Fitting a nanobody to a HicA family toxin

The chemical problem at this site is that one binder must meet two kinds of surface. A helical stretch rich in glutamates lies beside strands bearing aromatic and amide side chains, and covering charged groups is costly unless they find partners. The target is a type II toxin-antitoxin system HicA family toxin from Aquimarina sp. MAR_2010_214.

Target sequence: MKQEGIYSVAQLAAYLKSEAYHLTYRQGSNDAYYNPRNRQYIFIPIFHERLLSKEEIIELFTESKATDLPPELEYHRFTLYLHAR

Starting nanobody: QVQLQESGGGLVQAGGSLRLSCTVSGRTDIVVALGWFRQAAGKGREFVAAMGLRSGRTYHTDSVKGRFTISKDSAKNTMYLQMNSLKPEDTAVYYCAHALIFLPSDIEGLFQNWGQGTQVTVSS

Backbone model:
């Protein structure tokens, strides 16, 4: 079965902002989000309407230092954030 | 800024082996993946292999699966490409590159900044 994109980059950006990340600069095709609380960067694609699958979002969390949580739990927090809106 | 330096290229007989190295320096804290590309004379640059640095997951183009192995030594900020069972078709300049995001659906589009390259020549 083909995996379809479920969430937009814009939704991911909103979640990151809710977690104290701030857009700081662009490098190549990616926006850099910085969190001064943990001094970490996470990069996400610049095209906010791009759709990302669950697997892609988990992969972004897997390779990032953005959280101490397992990537699957971070994904769950992201989905809870979106559902609370 | 992120700097990349390739080494380990050379001339080898078909069936032989060679190990390439890529040393990474500068803003290594933002790099999430490293990869190898190659460019044969008169052709475009093509993806060879990549690795997610935190997960250790690796991806290889079909033509090198089972023959090439990507690995890293985090203490030395160095990535390796072990190339076994080399064929004349593997002759190319090999480049390493880095990525700031690592997505399975877009591996080839993610990589930025290349080293100067190292020549691999496989003679028949």
């Amino acid at each position: 079965m083909k995996q379809e994109g479920i969430y937009s980059v814009a939704q991911l950006a909103a979640y990151l902002k809710s977690e104290a990340y701030h857009l700081t600069y662009r490098q190549g095709s990616n926006d850099a989000y910085y969190n001064p609380r943990n001094r970490q960067y996470i990069f996400i694609p610049i095209f906010h309407e791009r759709l990302l699958s669950k697997e892609e979002i988990i992969e972004l969390f897997t390779e990032s230092k953005a959280t101490d949580l397992p990537p699957e739990l971070e994904y769950h927090r992201f989905t809870l954030y979106l559902h609370a809106r | 800024q992120v700097q990349l330096q390739e080494s380990g290229g050379g001339l080898v007989q078909a069936g032989g082996s060679l190990r390439l190295s890529c040393t990474v320096s500068g803003r290594t804290d933002i790099v999430v993946a490293l990869g190898w590309f190659r460019q044969a004379a008169g052709k475009g640059r093509e993806f060879v292999a990549a690795m997610g640095l935190r997960s250790g997951r690796t991806y290889h183009t079909d033509s090198v699966k089972g023959r090439f192995t990507i690995s890293k030594d985090s203490a030395k900020n160095t990535m390796y490409l072990q190339m076994n069972s080399l064929k004349p078709e593997d002759t190319a300049v090999y480049y390493c590159a880095h990525a700031l995001i690592f997505l399975p659906s877009d591996i080839e589009g993610l990589f930025q900044n290349w080293g100067q390259g190292t020549q691999v020549t496989v003679s028949s």

Residues are numbered sequentially along each chain, without an antibody numbering scheme. Every structure and outcome here is computed rather than measured. Each variant is built on, and compared with, the best design so far, which we call the incumbent.

1. If you put tyrosine in place of Ile30 and aspartate in place of Arg54, predicted binding falls sharply. In the incumbent, Ile30 of CDR1 rests against the target's Tyr41 and Phe43, while Arg54 of CDR2 hydrogen-bonds with Glu63 and Ser64. The variant has no reliable pose. An acid near the target's Glu63 may be repelled, but we cannot separate the two replacements.

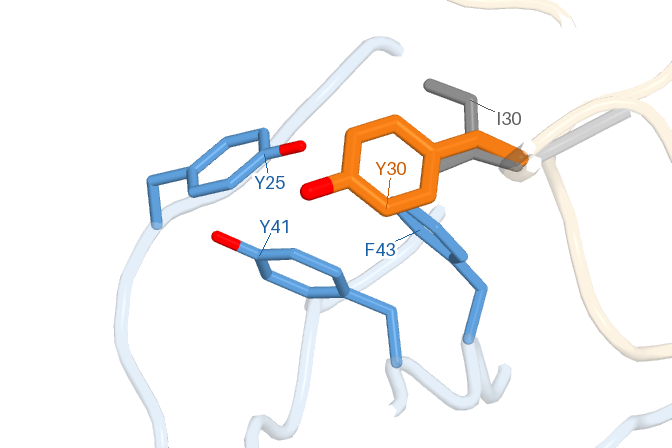
Tyrosine at 30, overlaid on the earlier pose by target Tyr41 and Phe43, with old side chains gray, new ones orange and target residues blue. The close-ups each come from a single predicted structure, whose polar contacts are dashed; only those that persist from model to model count as bonds in the text.

2. In silico, threonine in place of Ile30 should lower affinity. It still touches the target's Phe43 but loses Tyr41. Threonine is branched like isoleucine, yet shorter and more polar, so it probably covers these rings less well.

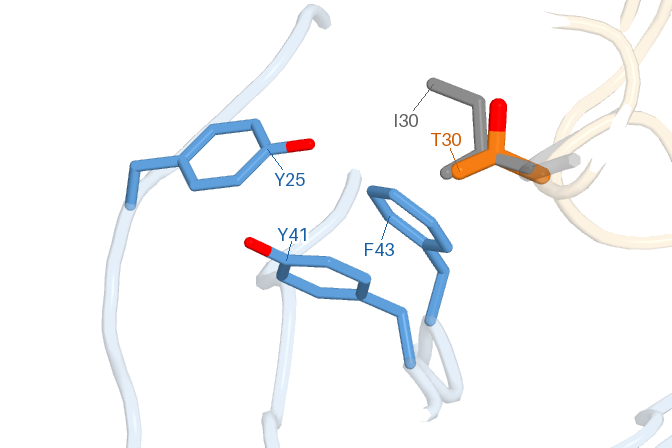
Threonine in place of Ile30, with target Tyr25, Tyr41 and Phe43.

3. Introduced together, lysine in place of Val32 and proline in place of Ile101 severely impair modelled binding. Val32 of CDR1 had leaned on the target's Glu63, and Ile101 of CDR3 on its Asn30, Phe43, Pro45 and Leu60. No dependable pose emerges, and either replacement could be responsible.

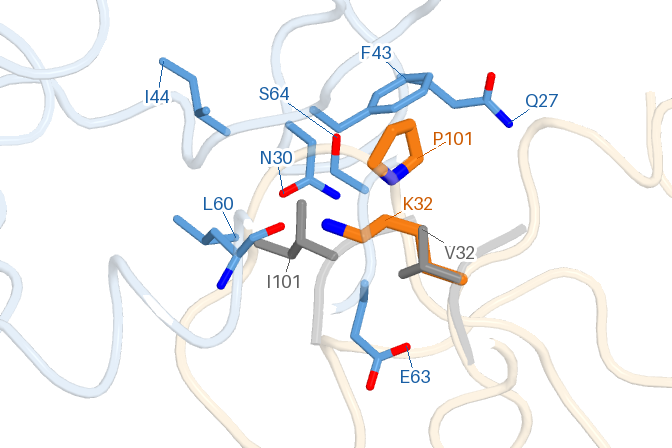
Proline at 101 and lysine at 32, overlaid on the earlier pose near target Phe43, Leu60 and Glu63.

4. With lysine in place of Ser55 and histidine in place of Leu100, affinity is estimated to be lower than the incumbent's. In CDR2, Lys55 gains a salt bridge to the target's Glu59 but gives up serine's hydrogen bonds to Glu63, which also loses its bond to the binder's Leu53. In CDR3, His100 keeps leucine's contacts with the target's Gln27 and Phe43. The lost bonds may outweigh the new bridge, though neither replacement is tested alone.

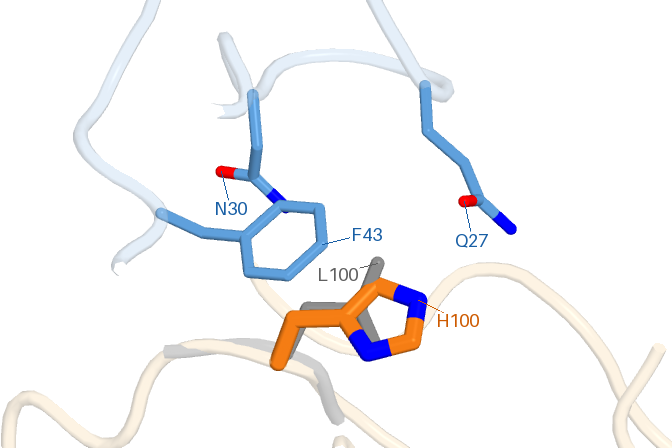
Histidine in place of Leu100, with target Gln27, Asn30 and Phe43.

5. Next comes arginine in place of Pro104, which is predicted to outperform the incumbent. The CDR3 proline simply lay against the target's Glu59. Arginine keeps that contact and adds a salt bridge and a backbone hydrogen bond, which proline, lacking an amide hydrogen, cannot donate. These additions plausibly explain the gain, and we carry Arg104 forward.

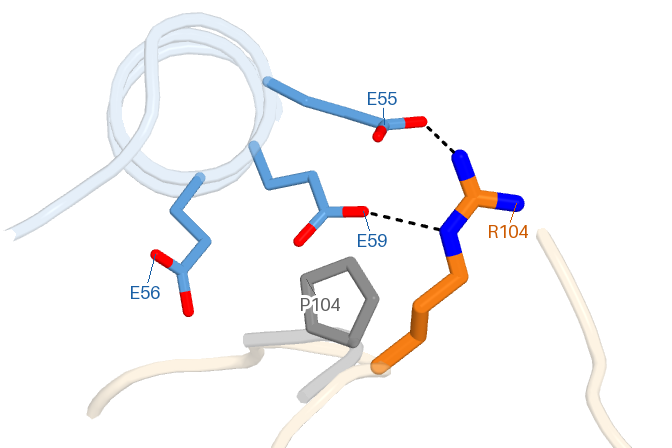
Arginine in place of Pro104, with target Glu55, Glu56 and Glu59.

6. If you put alanine in place of Leu103, computed binding drops steeply, and the pose becomes uncertain. This CDR3 leucine had nestled against the target's Glu56 and Leu60. A methyl group is probably too short to fill that space.

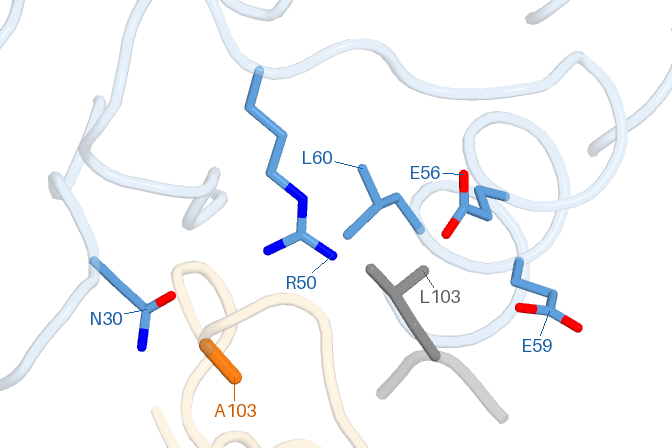
Alanine at 103, overlaid on the earlier pose near target Glu56, Glu59 and Leu60.

7. In silico, asparagine in place of Ile30 should greatly lower affinity. Isoleucine had covered the target's Tyr41 and Phe43, and without it no convincing pose is found. As with threonine, a polar group seems a poor partner for these rings.

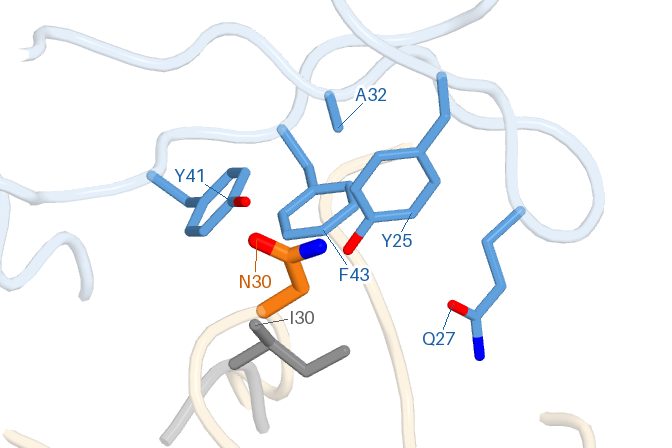
Asparagine at binder position 30, overlaid on the earlier pose near target Tyr41 and Phe43.

8. When introduced, leucine in place of Val32 badly impairs predicted binding and leaves the pose unresolved. Valine had sat against the target's Glu63. One extra carbon and a shifted branch may be more than this spot accepts, although the contacts cannot confirm that.

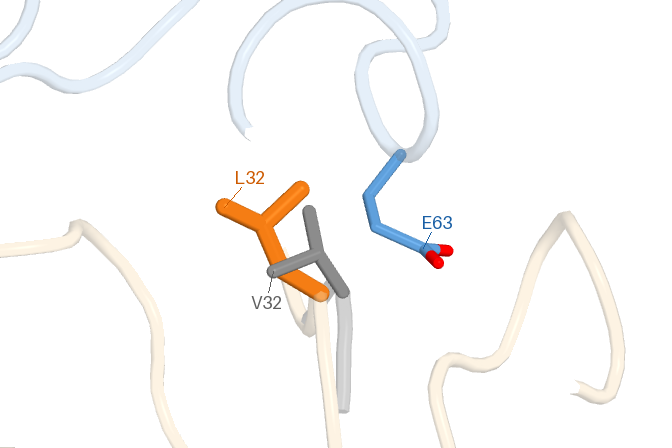
Leucine at 32, overlaid on the earlier pose beside target Glu63.

9. With leucine in place of Ile30 and arginine in place of Gln112, estimated affinity is below the incumbent's. Leu30 holds the target's Tyr41 but lets go of Phe43, while position 112 in CDR3 only grazes the target before and after. Shape may therefore matter at 30, but this pair cannot establish it.

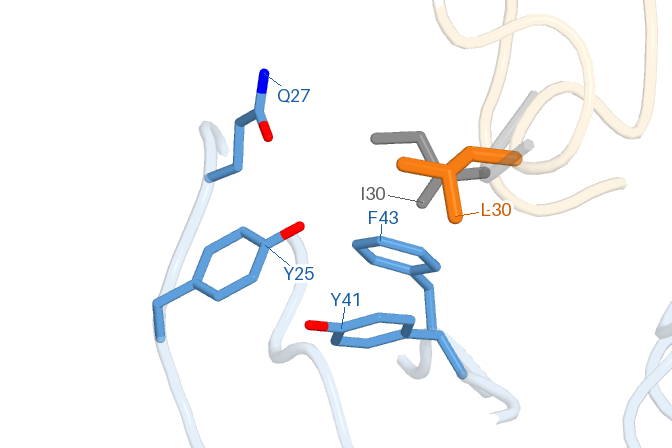
Leucine in place of Ile30, with target Tyr41 and Phe43.

10. Here the binder carries tyrosine in place of Asp106, and is expected to underperform the incumbent. The CDR3 aspartate formed a salt bridge with the target's Arg50, which tyrosine merely brushes. The backbone bond from the binder's Leu53 to the target's Glu63 also disappears. Losing the charge pair is a likely cause.

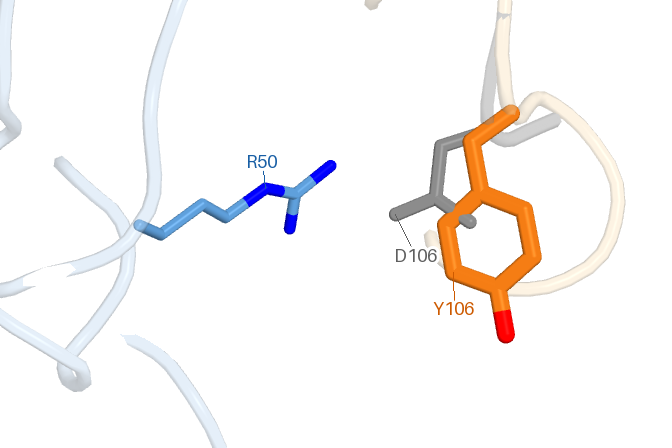
Tyrosine in place of Asp106, with target Arg50.

11. If you put glycine in place of Ile101, modelled binding plummets, with no trustworthy pose. The side chain that met the target's Asn30, Phe43 and Pro45 is gone, presumably leaving a gap and a floppier loop.

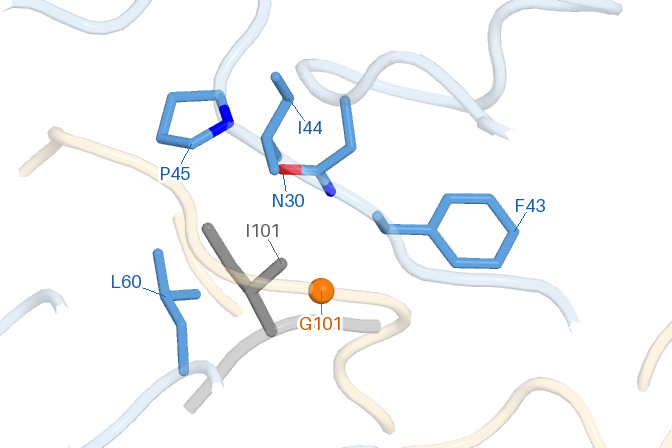
Glycine at 101, overlaid on the earlier pose near target Asn30, Phe43 and Pro45.

12. In silico, lysine in place of Ile101 should lower affinity drastically, and the complex cannot be placed reliably. Lysine has length, but would bring a charge to the target's Phe43 and Pro45. Together with glycine, it suggests that this position needs nonpolar bulk.

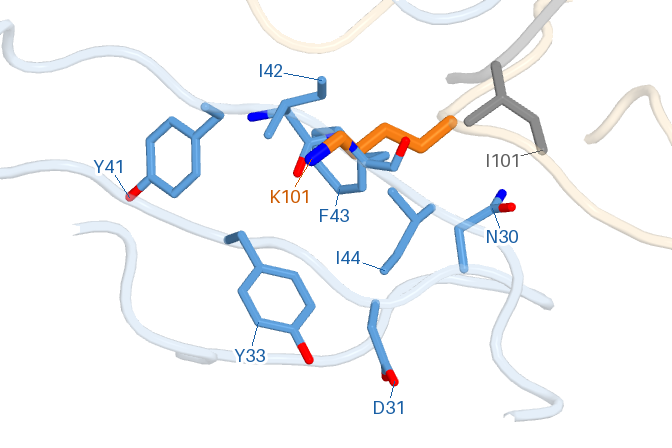
Lysine at 101, overlaid on the earlier pose near target Asn30, Tyr41 and Phe43.

13. When introduced, histidine in place of Arg104 strongly impairs computed binding and yields no settled pose. Shorter and mostly neutral, histidine is unlikely to reproduce arginine's salt bridge with the target's Glu59. Yet proline held a pose without that bridge, so the ring may also fit badly.

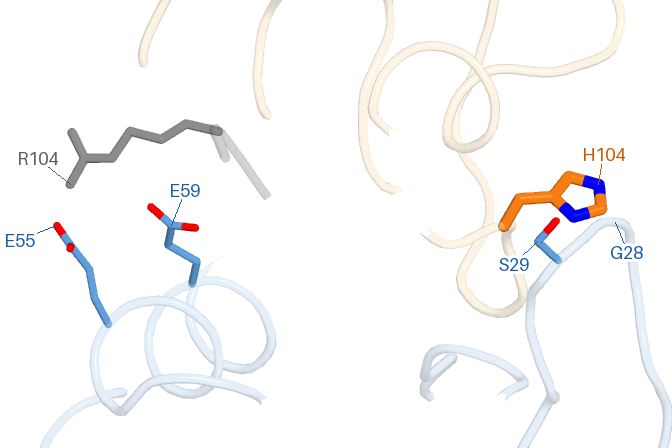
Histidine at 104, overlaid on the earlier pose near target Glu55 and Glu59.

14. With leucine in place of Arg54 and asparagine in place of Leu100, affinity is estimated to be far below the incumbent's. Arg54 had hydrogen-bonded with the target's Glu63 and Ser64, and Leu100 had lain against its Gln27 and Phe43. Each replacement reverses the local polarity, but with no credible pose we cannot apportion the loss.

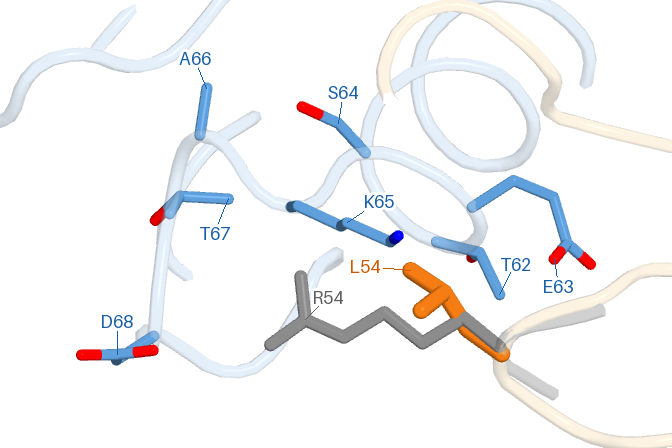
Leucine at 54, overlaid on the earlier pose near target Glu63, Ser64 and Lys65.

15. Now take arginine in place of Ser105 and serine in place of Glu108, a CDR3 pair predicted to outperform the incumbent. At 105, a hydrogen bond to the target's Glu56 becomes a salt bridge, although the arginine approaches the like-charged Arg50 of the target. The binder's Arg104 loses its bridge to Glu59 in this model, and position 108 has no steady contact either way. Both replacements make the binder more positive, which may suit the acidic helix. Neither earns sole credit, and both are carried forward.

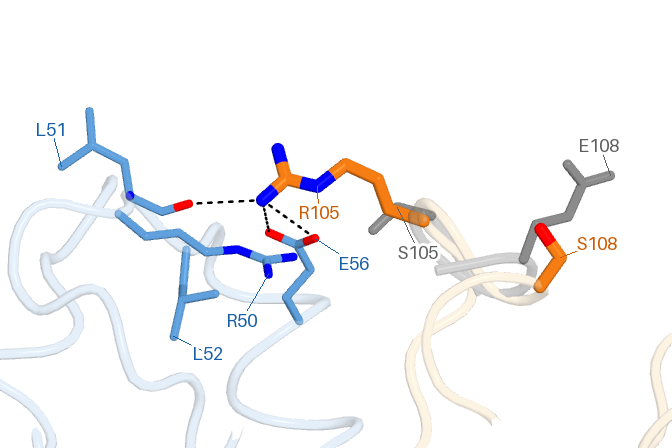
Arginine at 105 and serine at 108, with target Arg50, Leu51 and Glu56.

16. If you put glutamine in place of Leu110, predicted binding goes up. Neither side chain at this CDR3 position has a steady hold on the target. Elsewhere, the binder's Arg54 switches a hydrogen bond from the target's Thr67 to Thr62, and its Arg57 settles against Glu59, while Leu53 and Leu103 each lose a contact. The effect is presumably indirect, and the contacts do not explain it. We keep Gln110.

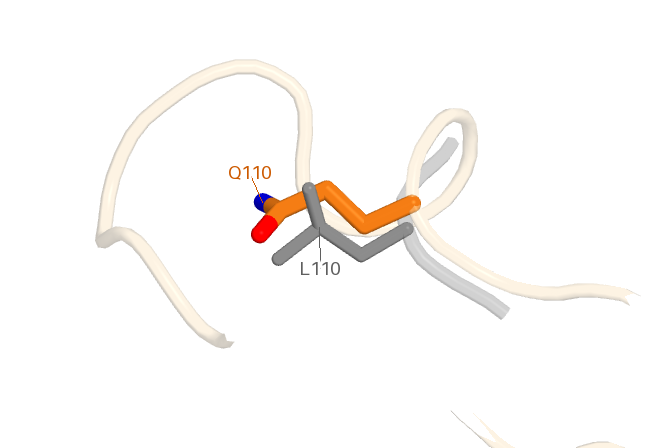
Glutamine in place of Leu110, with no target residue close enough to draw.

The best design overall carries Arg104, Arg105, Ser108 and Gln110. It is predicted to bind far better than the start, with a confidently modelled interface in which Arg104 again forms its bridge to the target's Glu59.

Final nanobody: QVQLQESGGGLVQAGGSLRLSCTVSGRTDIVVALGWFRQAAGKGREFVAAMGLRSGRTYHTDSVKGRFTISKDSAKNTMYLQMNSLKPEDTAVYYCAHALIFLRRDISGQFQNWGQGTQVTVSS

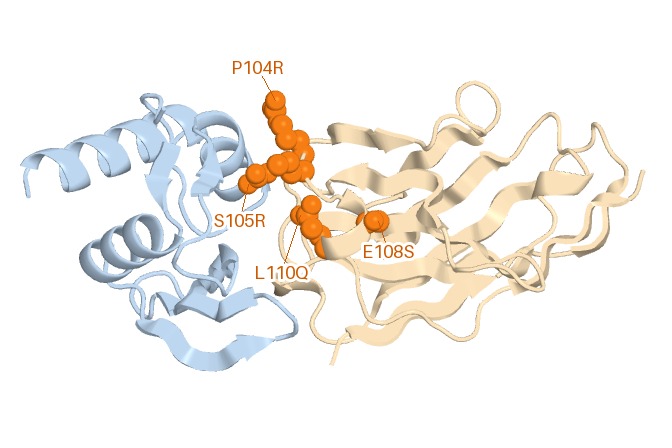
The final complex, with the target pale blue, the binder pale orange and the side chains that differ from the start as orange spheres.

So what does this target want? The predictions favor well-fitted nonpolar side chains on the binder: isoleucine at 30 for the target's Tyr41 and Phe43, isoleucine at 101 for Phe43, Pro45 and Leu60, leucine at 103 for Leu60, and a compact valine at 32. They also favor arginines at 104 and 105, facing the target's Glu59 and Glu56, though 105 was changed only together with 108. The binder's Arg54, Ser55 and Arg57 supply polar bonds around the target's Glu63, and Leu100 helps cover Phe43, but their individual worth is untested.

The predictions argue against shrinking the nonpolar anchors or making them polar, and against leucine at 32, histidine at 104 and tyrosine at 106. Positive charge appears useful where it reaches a glutamate while leaving the existing packing and hydrogen bonds largely intact.